# Mutating a minibinder against an HTH arsR-type domain-containing protein

The target is an HTH arsR-type domain-containing protein from unclassified Chloroflexota.

Target sequence: MSDLPLEQAEQIAQIFAALGDPTRARIVYLLTQDEHSVNVLAEIAGVSASAVSHHLARLRDVRLVKARRRGNQVFYSVDDEHVSTLYRQVLHHLAHLKESLPEISPDETSQIEPEKVNDPR

Starting binder: SDREEILRILAEEAARFYKTLAKIEGVKLNKKQKEEGARFIAETIAKKLGLSDEDKEKLYEIALEKLESS

A model of the two together, with the target as the first chain:
């Protein structure tokens, strides 16, 4: 068991690389909750349907999502439940970290936001 | 070389995904939390791939370095 299973490790690395993009990570997160069409994903993620289609093609290439035809529409879902388990594990861990934090200063987190730029009115 | 390179890529990409989800969830990690995140990443990967404690420690070091980078 000390040997690295190279092919499996490379496949997992490709999955993580695909999920490094915030838009692709959000799309997969939505698909862990329910299947969705391209148009619904575009609306929720706040990007064009064309951009969603390109992201879905990349996610399908690494077997994170799959397509299902239902009548005149194509719906996407996670490829299998291990994708949902991965997200749940990371999100659960992150939620646990938030519970362990003594305090977070709102000023430190909000100063980066460009929405705080003042316009004289 | 191949082994070390693959471990590096795996840990770096896993850490990048972890940072992405933390950002989406509005979680800012302090130094201690980056260490805990790197530990979580290393343990999760090592368990999935049946890796030795030696490989797990290398994954931890690489993941932590990535989490600490901007």
């Amino acid at each position: 068991m000390s040997d690295l299973p190279l092919e499996q490790a490379e496949q997992i690395a490709q999955i993580f690389a695909a999920l490094g993009d915030p838009t692709r990570a959000r799309i997969v997160y939505l698909l862990t909750q329910d299947e969705h069409s391209v148009n619904v994903l575009a609306e929720i993620a706040g990007v064009s349907a064309s951009a969603v289609s390109h992201h879905l093609a990349r996610l399908r290439d690494v077997r994170l999502v799959k397509a299902r035809r239902r009548g005149n529409q194509v719906f996407y879902s996670v490829d299998d439940e291990h994708v949902s388990t991965l997200y749940r594990q990371v999100l659960h861990h992150l939620a646990h970290l938030k519970e362990s934090l003594p305090e977070i200063s709102p000023d430190e987190t909000s100063q980066i936001e460009p929405e705080k730029v003042n316009d004289p009115r | 070389s191949d082994r070390e390179e693959i471990l590096r890529i795996l840990a770096e990409e896993a850490a990048r995904f972890y940072k992405t989800l933390a950002k989406i969830e509005g979680v800012k990690l302090n130094k201690k939390q980056k260490e805990e995140g790197a530990r979580f990443i290393a343990e999760t990967i090592a368990k999935k791939l049946g890796l030795s404690d030696e490989d797990k420690e290398k994954l931890y070091e690489i993941a932590l370095e990535k989490l600490e980078s901007s």

All structures and binding effects here are computed predictions; none has been measured.

## 1. R16D and L49I

Problem: Say whether the binder mutations R16D and L49I hurt or help predicted binding.

Solution: They hurt, so the starting binder remains the parent sequence, the best design so far. In binder helix 1, the short, acidic D16 nearly loses arginine's contact with target G20. In helix 2, I49 still meets target P5, Q8, A9 and I12. Either the charge reversal or the altered branching could be responsible.

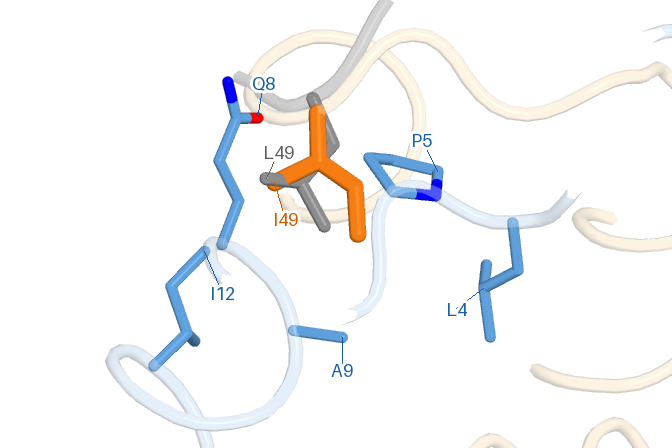
L49I near target P5, Q8, A9 and I12, with the old side chain gray, the new one orange and target residues blue. Dashes in these pictures mark polar contacts in a single prediction; the description keeps to bonds found in a majority of the models.

## 2. T20W and F40L

Problem: Compared with the parent sequence, does the T20W, F40L variant have improved binding?

Solution: No, predicted binding declines sharply. Binder T20 hydrogen-bonds to the backbone of target G20 and touches P22, while binder F40 lies against target Q89, V90 and H93. The variant cannot be placed reliably, so its contacts are unknown. Tryptophan may crowd one site while leucine underfills the other.

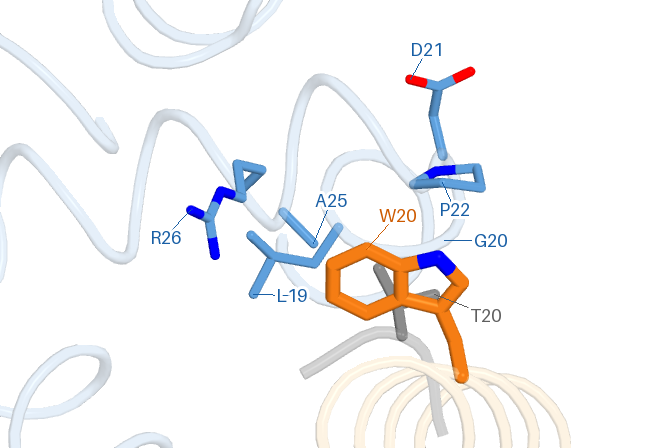
T20W beside target G20, P22, A25 and R26.

## 3. K32R and T44Y

Problem: Label the K32R, T44Y variant as gain, loss or neutral for binding.

Solution: A predicted gain, and both mutations enter the parent sequence. In binder helix 2, T44 only grazes target Q89, whereas tyrosine reaches target F16 and L86. Covering these hydrophobic side chains with a ring probably explains the gain, since neither residue at binder position 32 keeps a steady contact.

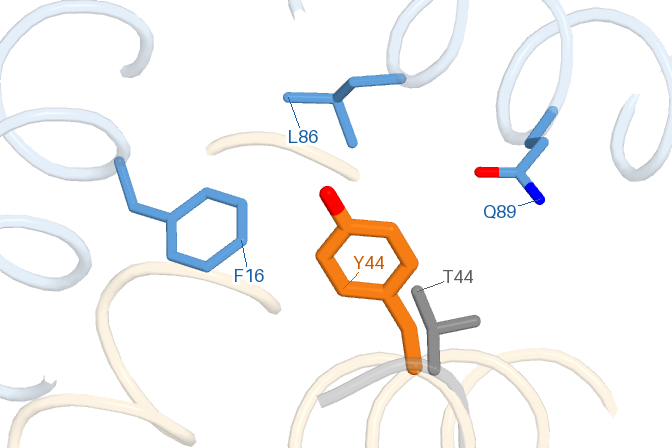
T44Y with target F16, L86 and Q89.

## 4. Y18H and L21Y

Problem: Do Y18H and L21Y favour binding or disfavour it?

Solution: They are predicted to disfavour it strongly. Binder H18 retains target V90 and L94 but loses tyrosine's packing and hydrogen bond with H93. Binder Y21 meets target L91 and L94 instead of leucine's partners, Y87 and V90. Both changes may spoil the fit of binder helix 1, despite a new salt bridge from binder E25 to target K98.

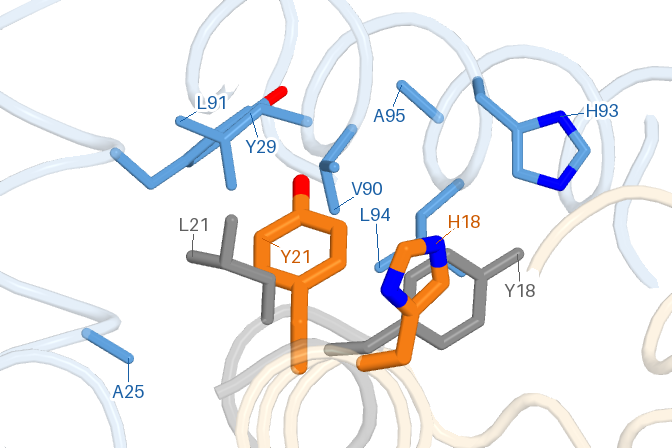
Y18H and L21Y among target V90, L91, H93 and L94.

## 5. L21Q and V27L

Problem: Describe how the L21Q, V27L variant binds compared with the parent sequence.

Solution: It is predicted to bind more weakly. Binder Q21 still meets target Y87 and V90, but burying a polar amide against these groups is probably costly. In the binder's loop, L27 keeps target K98 and trades L94 for L97, which may also contribute.

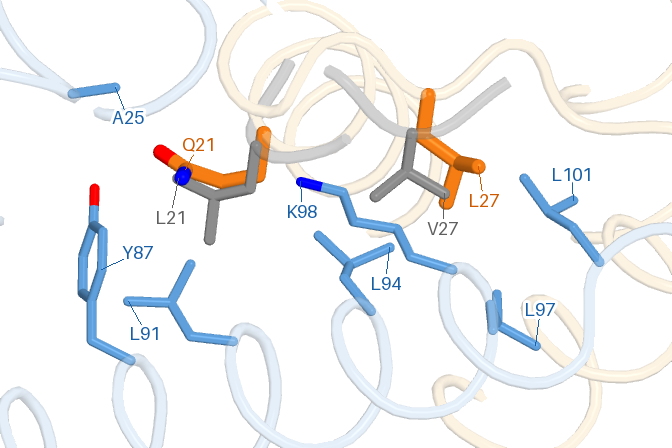
L21Q and V27L with target Y87, L94, L97 and K98.

## 6. I6Y and F17S

Problem: Assess whether the I6Y, F17S variant is likely to gain or lose affinity.

Solution: It is expected to lose a great deal. Binder F17 nestles among target F16, L19, L86 and Y87. Serine hydrogen-bonds to the backbone of target F16 but packs only against L19, probably leaving a hydrophobic hollow unfilled. Binder Y6 adds target L4 to the existing L6 contact without rescuing the variant.

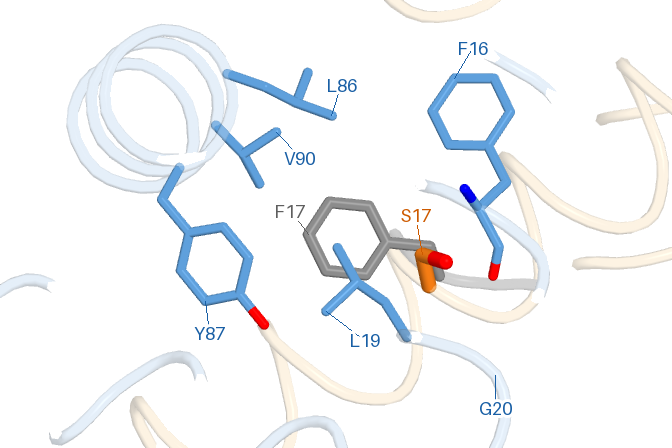
F17S among target F16, L19, L86 and Y87.

## 7. E13K and F17A

Problem: Say whether E13K and F17A hurt or help predicted binding.

Solution: They hurt. Binder A17 keeps target F16 and L19 but cannot reach L86 or Y87, again suggesting that the ring matters. At binder position 13, lysine reverses the charge and leaves target F16 and A17 for A13, so the blame may be shared.

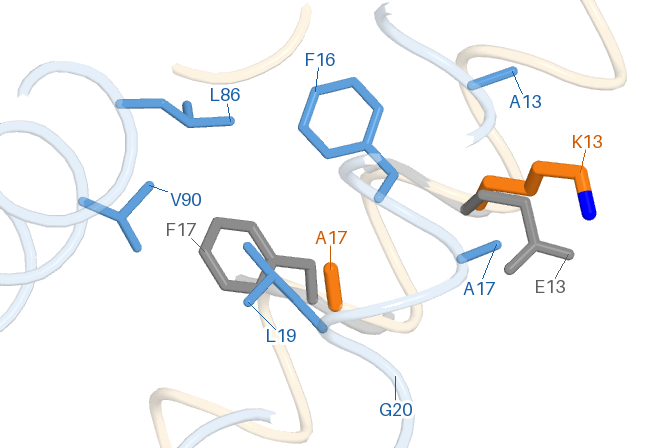
F17A and E13K near target A13, F16, A17, L19 and L86.

## 8. A14E and Y18F

Problem: Does the A14E, Y18F variant improve on the parent sequence's binding?

Solution: No, predicted binding falls steeply. Binder F18 still rests on target V90, H93 and L94, but without a hydroxyl it loses the hydrogen bond to H93. Binder E14 puts a charge against target F16, where alanine offers a small methyl group. Either change could be costly.

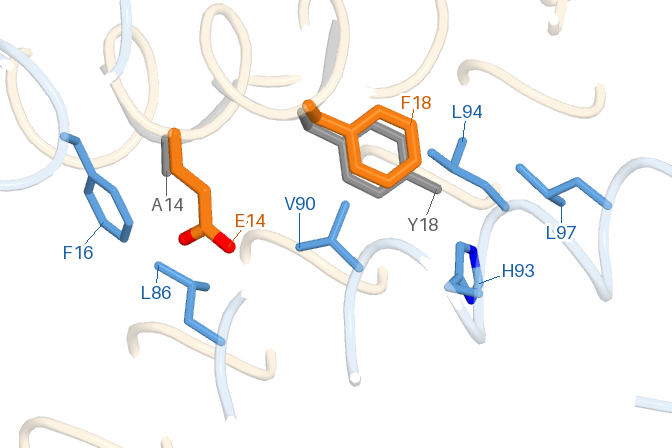
Y18F and A14E with target F16, V90, H93 and L94.

## 9. D2E and L10M

Problem: Is the D2E, L10M variant a gain, a loss or neutral for binding?

Solution: A predicted gain, and both mutations join the parent sequence. Like leucine, binder M10 meets target A9, I12 and A13. Its flexibility may let helix 1 settle differently: binder I6, I9 and F17 pick up target A9, A13 and A25, respectively, although binder T20 loses its hydrogen bond. Binder D2 has no steady contact, and E2 approaches the like charge of target E10, an unlikely source of benefit.

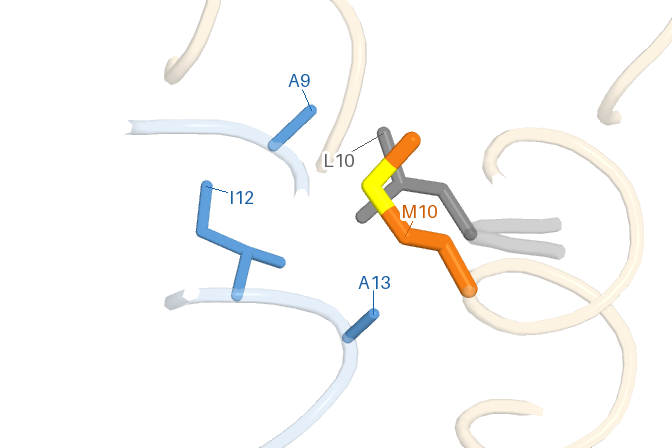
L10M against target A9, I12 and A13.

## 10. I9A and E25R

Problem: Do I9A and E25R favour or disfavour binding?

Solution: They disfavour it in the prediction. Binder A9 scarcely reaches target A13, which isoleucine covers. Binder R25 keeps target L91 and a backbone hydrogen bond to K98, but loses glutamate's hydrogen bond to target Y29, plausibly because arginine cannot replace an acceptor.

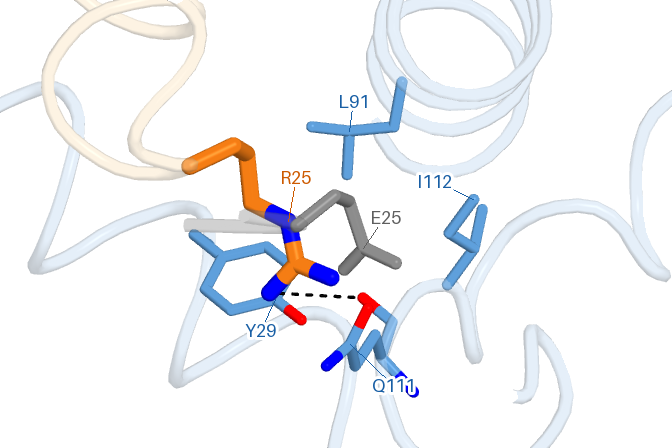
E25R near target Y29 and L91.

## 11. K28V and L29E

Problem: How does the K28V, L29E variant bind relative to the parent sequence?

Solution: More weakly, as modelled. In the binder's loop, position 28 has no steady contact either way. Binder L29 brushes target L94 and L97, and E29 only L97. These small differences explain little, though an altered loop might account for binder L21 losing target L91.

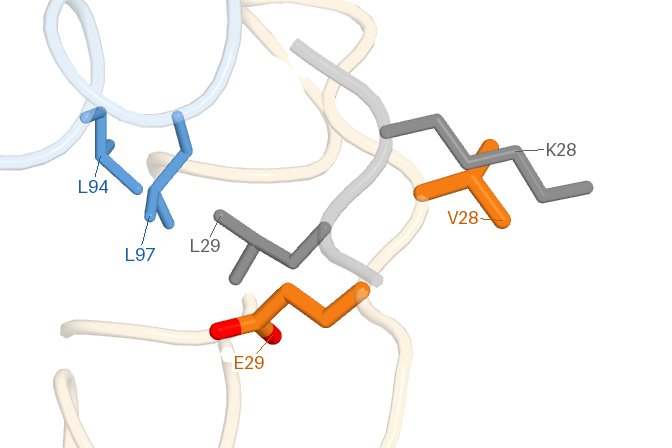
L29E and K28V with target L94 and L97.

## 12. R3K and E4D

Problem: Is the R3K, E4D variant likely to gain or lose affinity?

Solution: Likely neither; predicted affinity roughly holds, and the parent sequence stays. Binder K3 gives up arginine's contact with target L4, and binder position 4 has no steady partner before or after. This end of helix 1 seems tolerant of swaps that preserve charge.

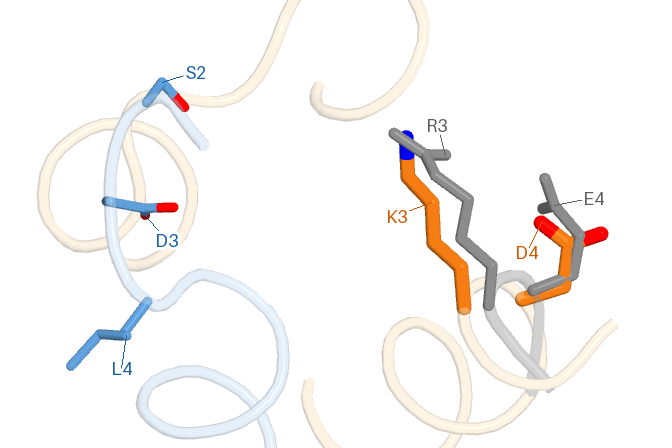
R3K and E4D near target S2, D3 and L4.

## 13. A14W and L21W

Problem: Say whether A14W and L21W hurt or help predicted binding.

Solution: They hurt badly. Binder W14 adds target V90 to alanine's F16 contact. Binder W21 keeps target L91 but leaves Y87 and V90 for A25, Y29 and L94. The binder shifts, and its F17 and Y18 lose target L86 and V90, respectively. The two large rings probably need more room than the interface offers.

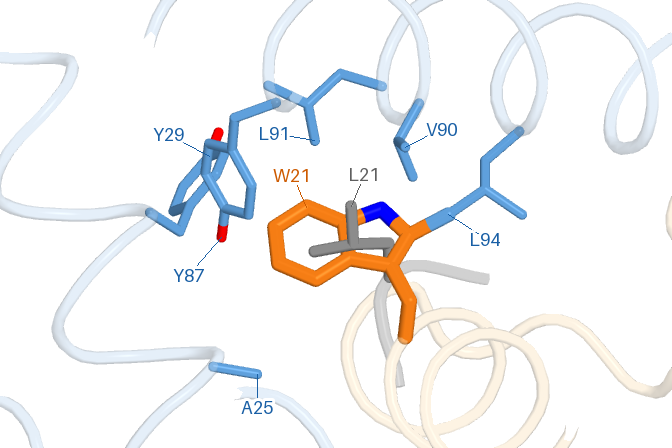
L21W among target A25, Y29, Y87, V90, L91 and L94.

## 14. I24M and L51V

Problem: Compared with the parent sequence, is binding improved by I24M and L51V?

Solution: No, predicted binding declines. Binder I24 spans target R26 and Y29, whereas methionine keeps only Y29. Binder E25 and Q33 also lose their hydrogen bonds to target Y29 and L97. Binder loop position 51 only skims the target with either residue, making I24M the likelier cause.

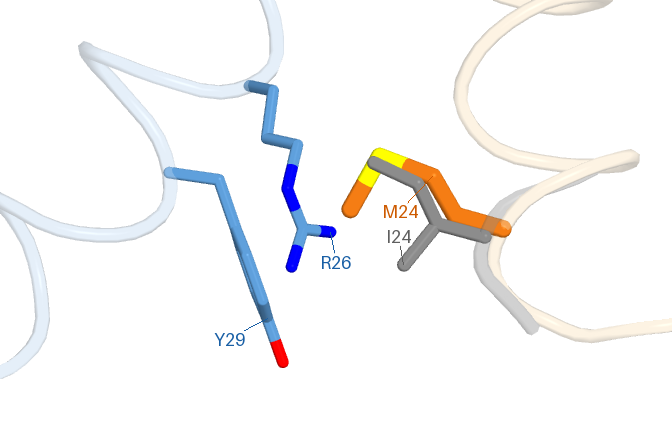
I24M beside target R26 and Y29.

## 15. M10L and Q33A

Problem: Label the binding effect of M10L with Q33A as gain, loss or neutral.

Solution: A predicted loss. Binder L10 still meets target A9, I12 and A13, but the three packing contacts gained in variant 9 disappear, supporting a role for methionine. In binder helix 2, A33 loses glutamine's hydrogen bond to the backbone of target L97 and most of its packing there. Both mutations may matter.

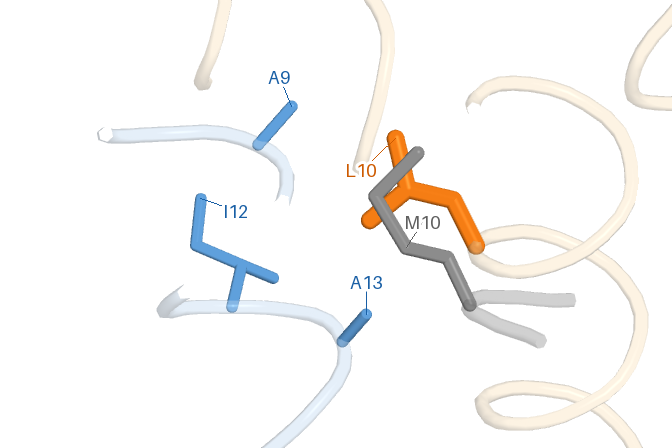
M10L against target A9, I12 and A13.

## 16. I9A and Y44V

Problem: Does pairing I9A with Y44V favour binding or disfavour it?

Solution: It disfavours computed binding. Binder V44 loses tyrosine's contact with target F16 and hardly reaches L86, while binder A9 again falls mostly short of target A13. Together with variant 3, this suggests that short, branched side chains underfill binder position 44.

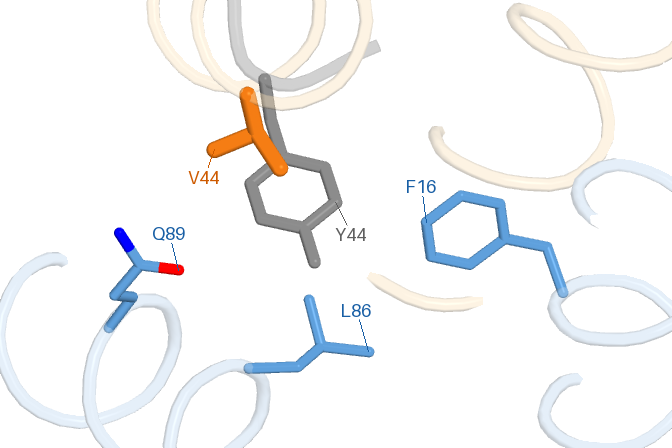
Y44V with target F16, L86 and Q89.

## 17. Y44W and L49A

Problem: Describe the binding of the Y44W, L49A variant relative to the parent sequence.

Solution: It is predicted to be weaker. Binder W44 keeps target F16 and L86, adds V90 and hydrogen-bonds to Q89. Binder A49, however, gives up most of leucine's packing against target P5, Q8, A9 and I12. That loss may outweigh the new contacts, though tryptophan's own effect remains unknown.

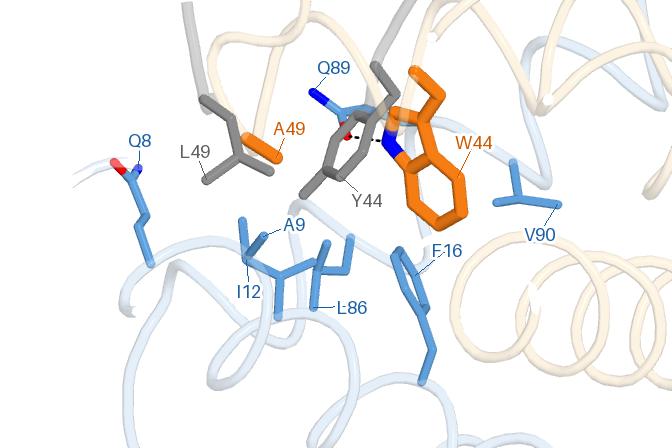
Y44W and L49A with target A9, I12, F16, L86 and Q89.

## 18. R3N and E13D

Problem: Assess whether R3N and E13D are likely to raise or lower affinity.

Solution: Likely neither; computed affinity is about level, and the parent sequence stays. Binder D13 preserves both the negative charge and the contacts with target F16 and A17. Binder N3 keeps target L4 and adds M1. Binder I6 and I9 lose target A9 and A13, so those contacts may be dispensable.

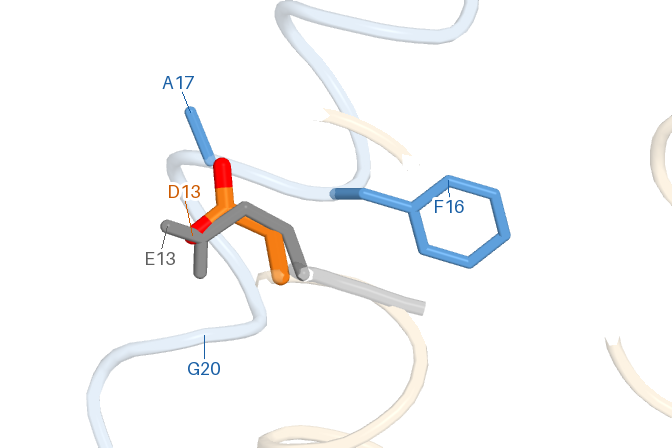
E13D near target F16, A17 and G20.

## 19. I9L and E13Q

Problem: Say whether I9L and E13Q hurt or help predicted binding.

Solution: They hurt. Binder L9 still touches target A13, and binder Q13 still meets target F16 and A17, so the contacts do not explain the result. A preference for negative charge at binder position 13 would fit the lysine, aspartate and glutamine variants, but each carries a second mutation.

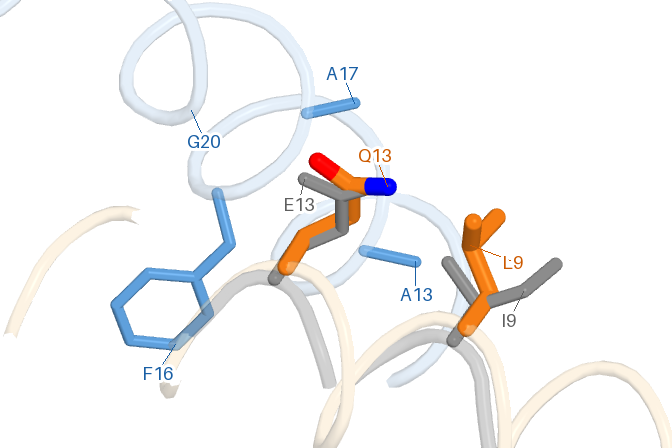
E13Q and I9L with target A13, F16 and A17.

## The best design and what the target wants

Variant 9 is the best overall. It carries D2E, L10M, K32R and T44Y and is predicted to bind far better than the starting binder.

Final binder: SEREEILRIMAEEAARFYKTLAKIEGVKLNKRQKEEGARFIAEYIAKKLGLSDEDKEKLYEIALEKLESS

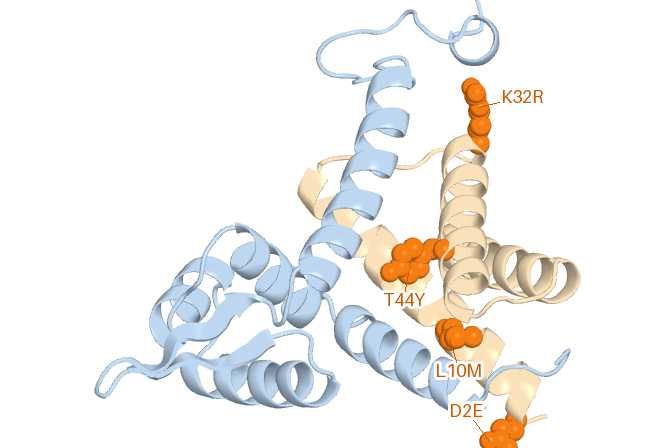
The final complex, with the target pale blue, the binder pale orange and side chains that differ from the start as orange spheres.

The predictions favour a closely fitted hydrophobic face, although paired mutations make each position's preference an inference. On binder helix 1, they favour an aromatic F17 among target F16, L19, L86 and Y87, a medium-sized nonpolar L21 against target Y87, V90 and L91, and a flexible M10 over target A9, I12 and A13. Binder A14 and T20 appear best kept small, I24 branched and position 13 acidic.

On binder helix 2, they favour the ring of Y44 over target F16 and L86, while retaining the aromatic F40 and aliphatic L49. Three hydrogen bonds also seem worth keeping: binder Y18 to target H93, binder E25 to target Y29, and binder Q33 to the backbone of target L97.

Binder positions 3 and 4 look tolerant. The predictions argue against large rings at binder positions 14, 20 and 21, charged or polar replacements at 14 and 21, and smaller side chains at 17, 40, 44 and 49.